Mutational analysis of a nanobody against an EfeO-type cupredoxin-like domain

The target is a bacterial EfeO-type cupredoxin-like domain-containing protein.

Target sequence: MRRIVVALLSTCSLMASADDLLTFRVELNDGKVTPTRIEAPAKTKFKLILVNKGKSPAEFESLPLRKEKVLAPGVESFVVIQGVSAGEYIFFDDFHPQARGVIVVK

Starting nanobody, numbered sequentially along the chain: EVQLVESGGGLVQPGGSLTLSCAASGFTVSSYIMAWYRQAPGKKRELVAGVTIAGEPAYMDSVKGRFTISRDNAKNSVYLQMNSLRAEDTAVYYCAAKPKGGYAPWYWGQGTLVTVSS

Backbone model:
């Protein structure tokens, strides 16, 4: 019964309203990335939650954002992106380079 | 020309240890992602351990705590210390290197055989 209902992850909508940094989730899984496209607003700080759901190591990397994070299997971590200008910012798993996506900033 | 030469493989009893070495030439190991892969007969090649350009190591679940990847920039070499070896670790071990970038291919050594047999 606790906080129940907080409980739907859509319920986080109510809790996210006041103090949450704009946040996106990136899942890495032994050569797959989900999602492959993220849309973010220009000049706006945001957070990427990074999780490795695979059984091998992964490295989130975006050269244009100058961000990288190594993730052991099962690990969740994050990076924070300071506001950037409009553009397309590719990212990939550097241990599994076929796993890639783009952050489209408008 | 990028070249990777593995050494240190051999026959070892379960519970034993081996150190694999990978001598690199044609590039600086600190400028590439370095990794060890292995391939057992009838199985797909799998990523065992890697070390990033920044020097951060990472491991597959089944070897974590038993294997240690290290990089020696002065010798332009990468090592895999393998402890507590099991029969399941029997494979050809390959040193691999990749420049930074999502489109960069892996370069491969010729491999060194590790056999763990009771």
């Amino acid at each position: 019964m606790r906080r129940i209902v907080v409980a739907l992850l859509s319920t986080c909508s109510l809790m996210a309203s006041a103090d949450d940094l704009l946040t996106f989730r990136v899942e890495l899984n032994d050569g797959k990335v989900t999602p492959t496209r993220i849309e973010a607003p220009a000049k706006t700080k945001f957070k990427l939650i990074l999780v490795n759901k695979g059984k091998s190591p992964a490295e989130f990397e975006s050269l244009p954002l100058r961000k990288e994070k190594v993730l052991a299997p099962g690990v969740e971590s994050f990076v924070v992106i300071q506001g950037v200008s409009a553009g397309e910012y590719i990212f990939f798993d550097d241990f599994h380079p076929q796993a890639r996506g783009v952050i489209v900033v408008k | 020309e990028v070249q990777l030469v593995e050494s240190g493989g051999g026959l070892v009893q379960p519970g034993g240890s081996l150190t694999l070495s990978c001598a690199a030439s044609g590039f600086t190991v600190s400028s590439y992602i370095m990794a060890w892969y292995r391939q057992a007969p009838g199985k797909k090649r799998e990523l065992v351990a890697g070390v990033t350009i920044a020097g951060e190591p990472a491991y597959m679940d089944s070897v974590k705590g038993r294997f240690t990847i290290s990089r020696d920039n002065a010798k332009n070499s990468v090592y895999l210390q393998m402890n507590s070896l099991r029969a399941e670790d029997t494979a050809v071990y390959y040193c691999a290197a990749k420049p930074k970038g999502g489109y960069a291919p892996w370069y491969w050594g010729q491999g060194t055989l590790v056999t763990v047999s009771s």

All structures and changes in binding described here are computational predictions, not measurements.

The first design carries Ile33Leu in CDR1 of the binder, where isoleucine rests against target Asp94 and Phe95. The mutation is predicted to be tolerated, without a gain, and the starting sequence remains the parent. Leucine meets the same residues, suggesting that either aliphatic shape serves here.

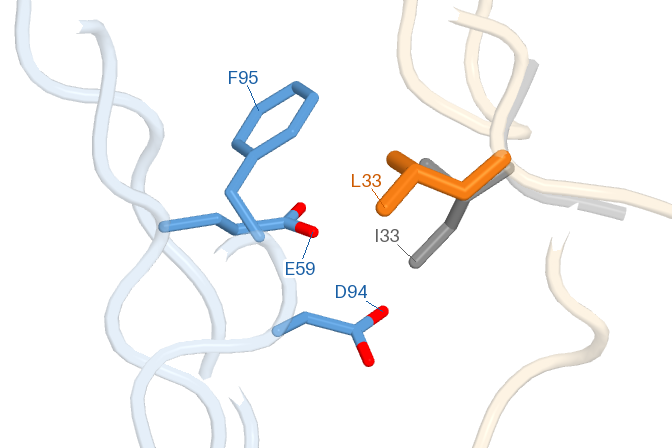
Ile33Leu, with the old side chain in gray, the new in orange and target Glu59, Asp94 and Phe95 in blue. Here and below, any dashes link polar atoms that lie close in one sampled model; only those that persist from model to model count as bonds in the text.

Gly102Arg alters a CDR3 glycine whose backbone hydrogen-bonds to target Arg100. The design ranks lower and is discarded. No reliable pose emerges, so the cause is uncertain, although the loop may depend on the small size or flexibility of glycine.

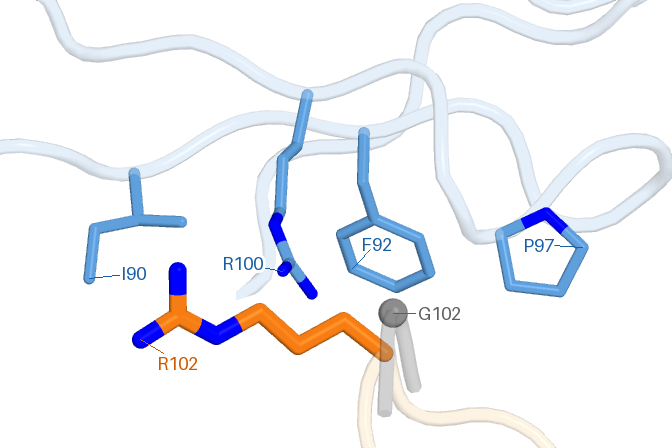
Gly102Arg with target Ile90, Phe92, Pro97 and Arg100.

Lys100Arg replaces a CDR3 lysine that lies against target Glu61 and Leu63 and forms salt bridges with Glu61 and Glu68. This design ranks higher and becomes the parent. Arginine keeps the packing and the bridge to Glu61, though the bridge to Glu68 is not seen. The contacts do not explain the gain, but the broad, flat guanidinium group may fit this acidic patch better.

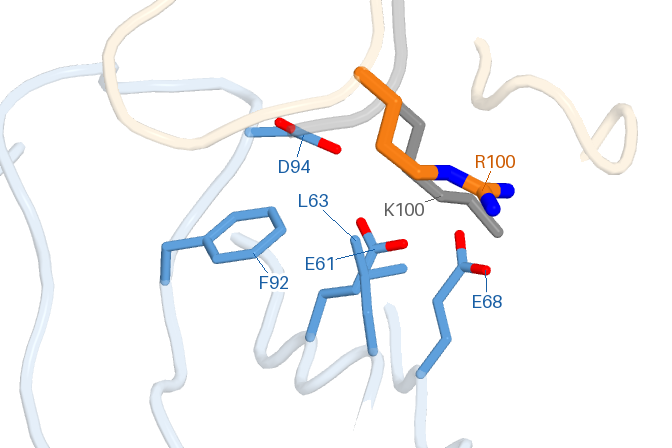
Lys100Arg with target Glu61, Leu63, Glu68, Phe92 and Asp94.

In Tyr103Arg, the residue exchanged is a CDR3 tyrosine that leans on target Arg100. The mutation is predicted to be damaging and is dropped. The new arginine still reaches that residue, but probably trades a favorable aromatic contact for repulsion between positive charges.

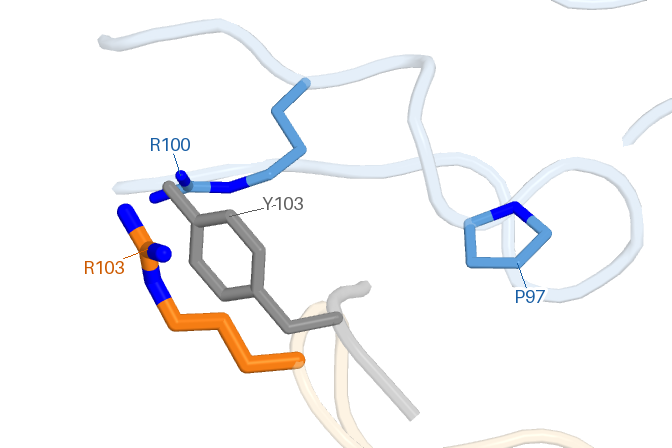
Tyr103Arg beside target Pro97 and Arg100.

Gly50Trp places an indole ring in CDR2, where glycine only grazes target Phe95. The design ranks far lower, and the parent stands. The complex cannot be modelled with confidence, plausibly because there is no room for the ring where the two surfaces meet.

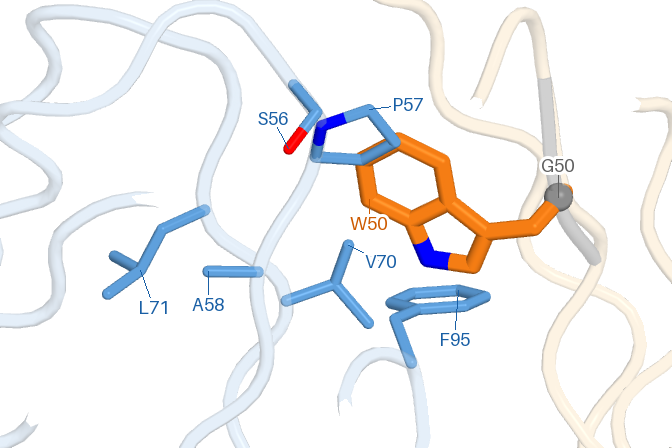
Gly50Trp laid onto the parent's pose, with target residues including Pro57, Val70 and Phe95.

Ala104Gly removes a methyl group from a CDR3 residue in marginal contact with target Pro97. It ranks lower, so alanine stays. Glycine makes no consistent contact, while binder Thr52 gains one with target Val70. Since so little contact is lost, added loop flexibility may be the cost.

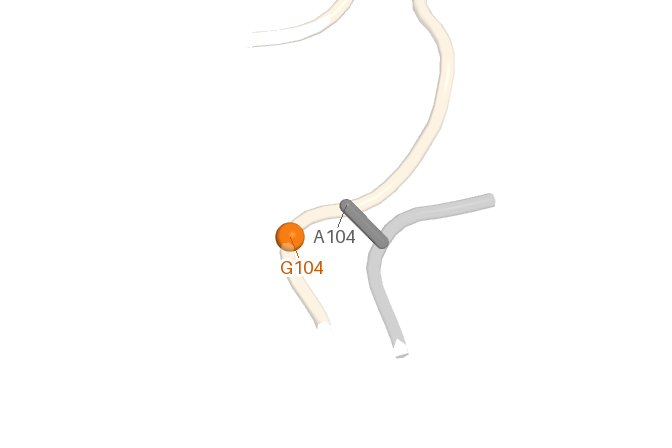
Ala104Gly, with no target residue near enough to be drawn.

Gly50Met puts a flexible, unbranched side chain at the CDR2 glycine bordering target Phe95. It is predicted to be severely damaging and is not kept. Again no dependable pose is found, suggesting that even an adaptable side chain needs more space than this site offers.

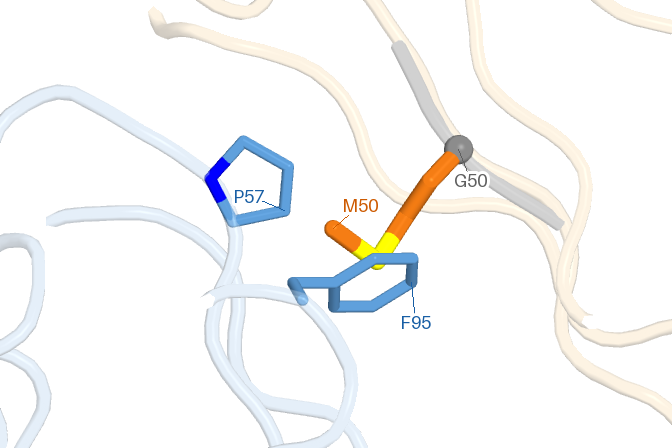
Gly50Met superimposed on the parent's pose, with target Pro57 and Phe95.

Arg100Pro changes the binder's CDR3 arginine, which touches target Leu63 and pairs with Glu61. The design ranks lower, and arginine is retained. Proline merely brushes target Asp94. The loss of charge and reach is the likely cause, perhaps compounded by a constrained backbone.

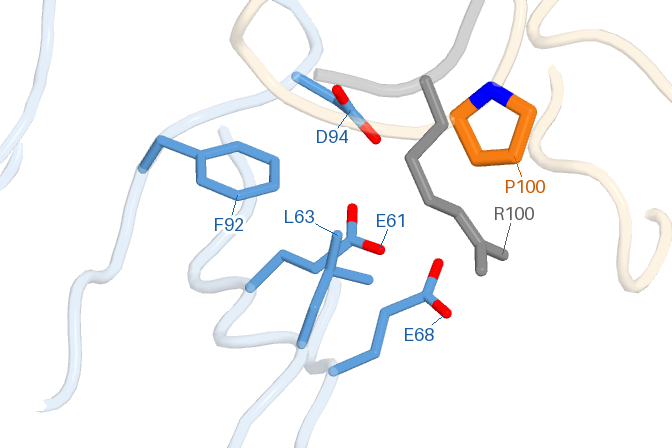
Binder Arg100Pro with target Glu61, Leu63, Glu68, Phe92 and Asp94.

Pro105Asp replaces a CDR3 proline that has no persistent contact with the target. The mutation is predicted to be advantageous and joins Lys100Arg in the parent. Aspartate has no stable partner in this model either, so direct contacts do not account for the result. Removing the proline ring may let the loop settle more favorably.

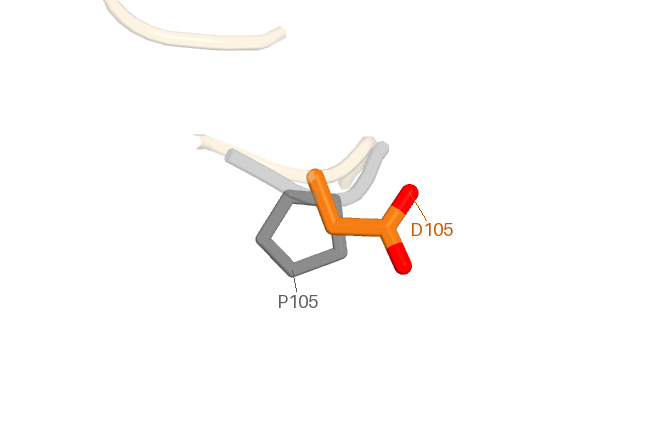
Pro105Asp, with no target residue within drawing distance.

Ala58Gly trims a CDR2 alanine that sits against target Pro57. The design ranks higher and is adopted as the parent. Glycine only skims target Pro57, Val70 and Phe95, but contacts shift elsewhere. Binder Leu47 now meets target His96, binder Arg100 meets target Phe92, and the backbone of binder Tyr103 hydrogen-bonds to target Gln98. A salt bridge from binder Arg100 to target Glu68, which comes and goes between models, is lost. Removing the methyl group may allow the whole nanobody to seat more closely.

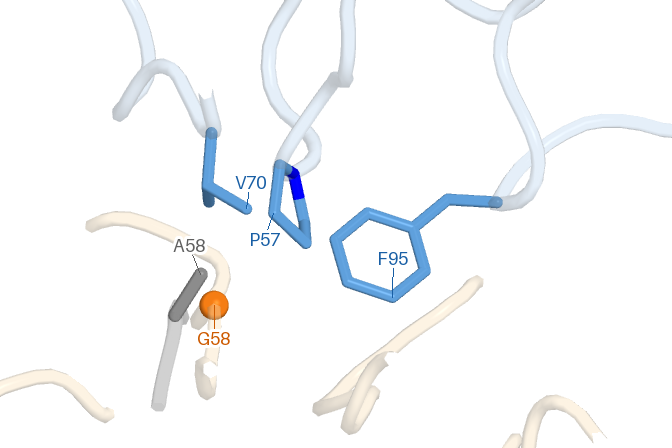
Ala58Gly with target Pro57, Val70 and Phe95.

Gly58Ile adds a branched hydrophobic side chain at the same position, in light contact with target Pro57, Val70 and Phe95. It ranks far lower, and glycine remains. No trustworthy pose is obtained. The order of glycine, then alanine, then isoleucine suggests that space matters more here than hydrophobicity, despite the nonpolar neighbors.

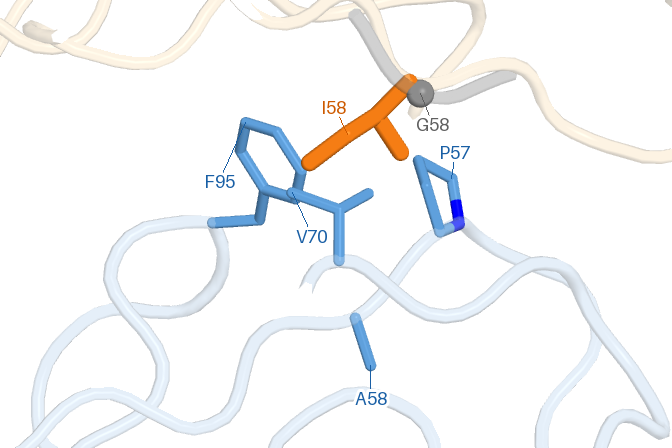
Gly58Ile laid onto the parent's pose, with target Pro57, Ala58, Val70 and Phe95.

Lys98Trp exchanges a CDR3 lysine that forms a salt bridge with target Asp94, hydrogen-bonds to that residue's backbone and lies along Pro97. The mutation is predicted to be strongly damaging and is rejected. The binder can no longer be placed with confidence, probably because a bulky, neutral ring cannot reproduce the interactions of the lysine's charged tip.

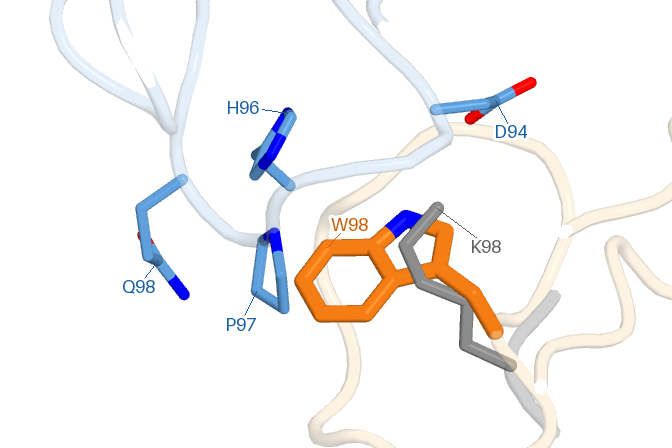
Lys98Trp superimposed on the parent's pose, with target Asp94, His96, Pro97 and Gln98.

Gly50Ile introduces a β-branched residue at the CDR2 glycine that lies at the edge of target Phe95. The design ranks far lower and is set aside. Like tryptophan and methionine, isoleucine yields no reliable complex, which points to side-chain volume, more than any one shape, as the obstacle.

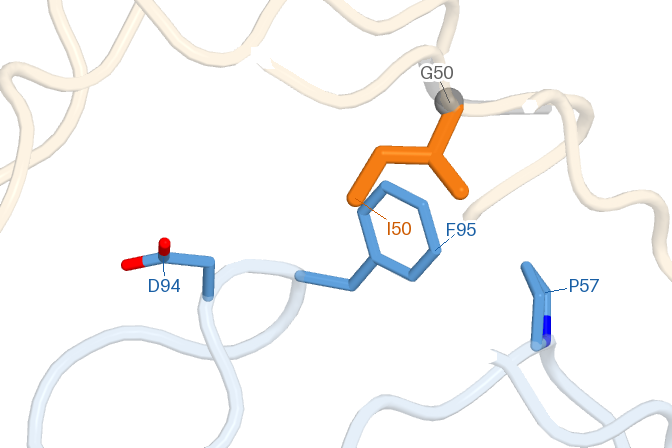
Gly50Ile laid onto the parent's pose, with target Pro57, Asp94 and Phe95.

Lys98Tyr substitutes a phenol for the CDR3 lysine that engages target Asp94 and Pro97. It is predicted to be highly damaging, so lysine stays. The pose is again uncertain. Tyrosine can donate a hydrogen bond, but its shared outcome with tryptophan suggests a need for positive charge, a slender side chain or both.

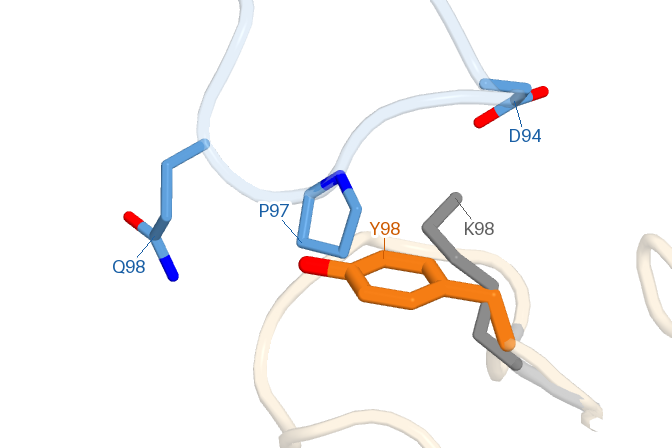
Lys98Tyr placed on the parent's pose, with target Asp94, Pro97 and Gln98.

Ala104Ile enlarges the CDR3 alanine, which in this parent lightly touches target Pro97 and Gln98. The mutation is predicted to be tolerated, ranking about level with the parent, and is not carried forward. Isoleucine only grazes Pro97. The backbone hydrogen bonds from binder Gly102 and Tyr103 to the target disappear, as does a contact that binder Asp105 now makes with Pro97 in the parent. Why these losses carry no evident cost is unclear.

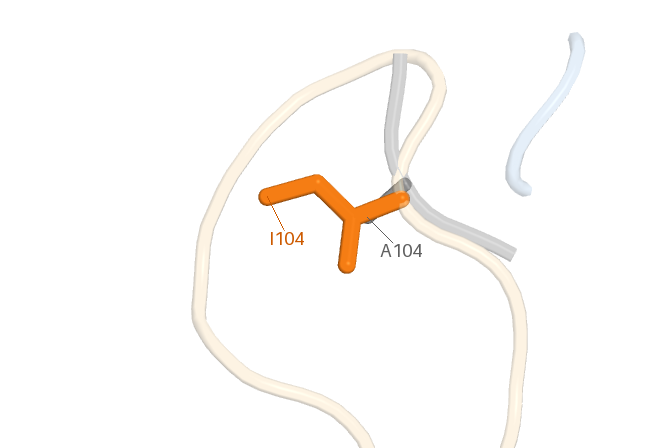
Ala104Ile, with no target residue close enough to appear.

Gly102Tyr sets an aromatic ring on the CDR3 glycine whose backbone bonds to target Arg100. The design ranks lower, leaving the parent unchanged. Tyrosine lies against target Ile90, Phe92 and Arg100, binder Thr52 reaches target Glu59, and binder Arg100 regains its bridge to target Glu68. However, the glycine's hydrogen bond is gone, binder Arg100 leaves target Phe92, and binder Tyr103 loses its hold on target Gln98 and Arg100. Taken with Gly102Arg, this suggests that a large side chain here disturbs the loop by more than new contacts can repay.

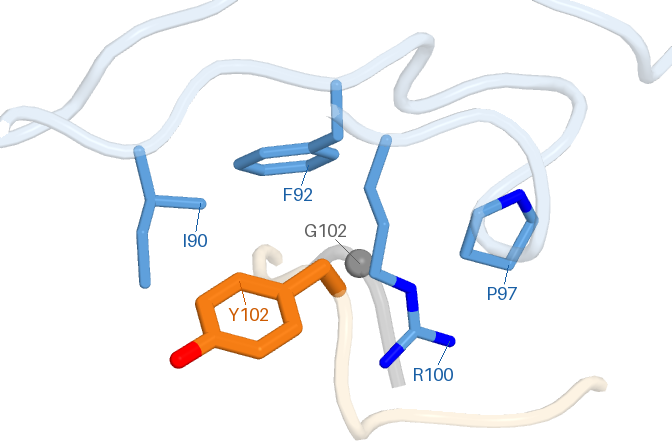
Gly102Tyr with target Ile90, Phe92, Pro97 and Arg100.

The best design is therefore Ala58Gly/Lys100Arg/Pro105Asp, which ranks far higher than the starting nanobody and has a confidently predicted interface.

Final sequence: EVQLVESGGGLVQPGGSLTLSCAASGFTVSSYIMAWYRQAPGKKRELVAGVTIAGEPGYMDSVKGRFTISRDNAKNSVYLQMNSLRAEDTAVYYCAAKPRGGYADWYWGQGTLVTVSS

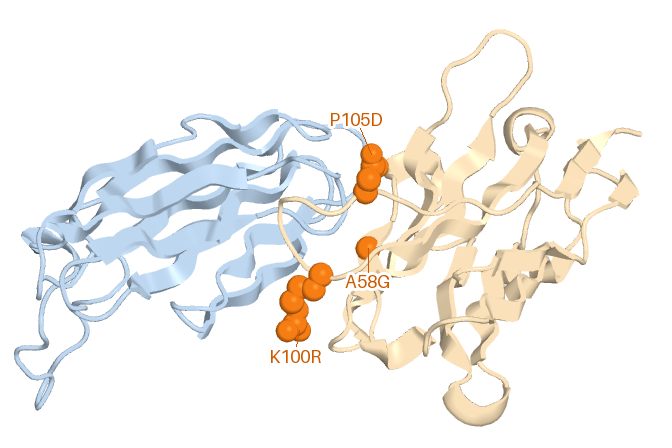
The whole final complex, with the target in pale blue, the binder in pale orange and the side chains that differ from the start as orange spheres.

Against this target, the predictions favor a binder that surrounds a nonpolar loop surface and supplies positive charge to the acidic residues nearby. Binder Ile33, Leu47, Thr52 and Trp106 gather around target Phe95, with leucine equally acceptable at position 33 and the others untested. In CDR3, the models prefer lysine at 98 opposite target Asp94, arginine at 100 opposite target Glu61, and tyrosine at 103 against target Arg100. Aspartate is preferred to proline at binder position 105, possibly for its effect on the loop, and position 104 accepts alanine or isoleucine.

The predictions also favor glycine at binder positions 50, 58 and 102, where close approach or backbone geometry appears to count for more than added surface. The changes most to be avoided are bulky side chains at 50 or 58 and aromatic replacements for Lys98. Smaller but clear predicted penalties follow from proline at 100, large residues at 102, arginine at 103 and glycine at 104.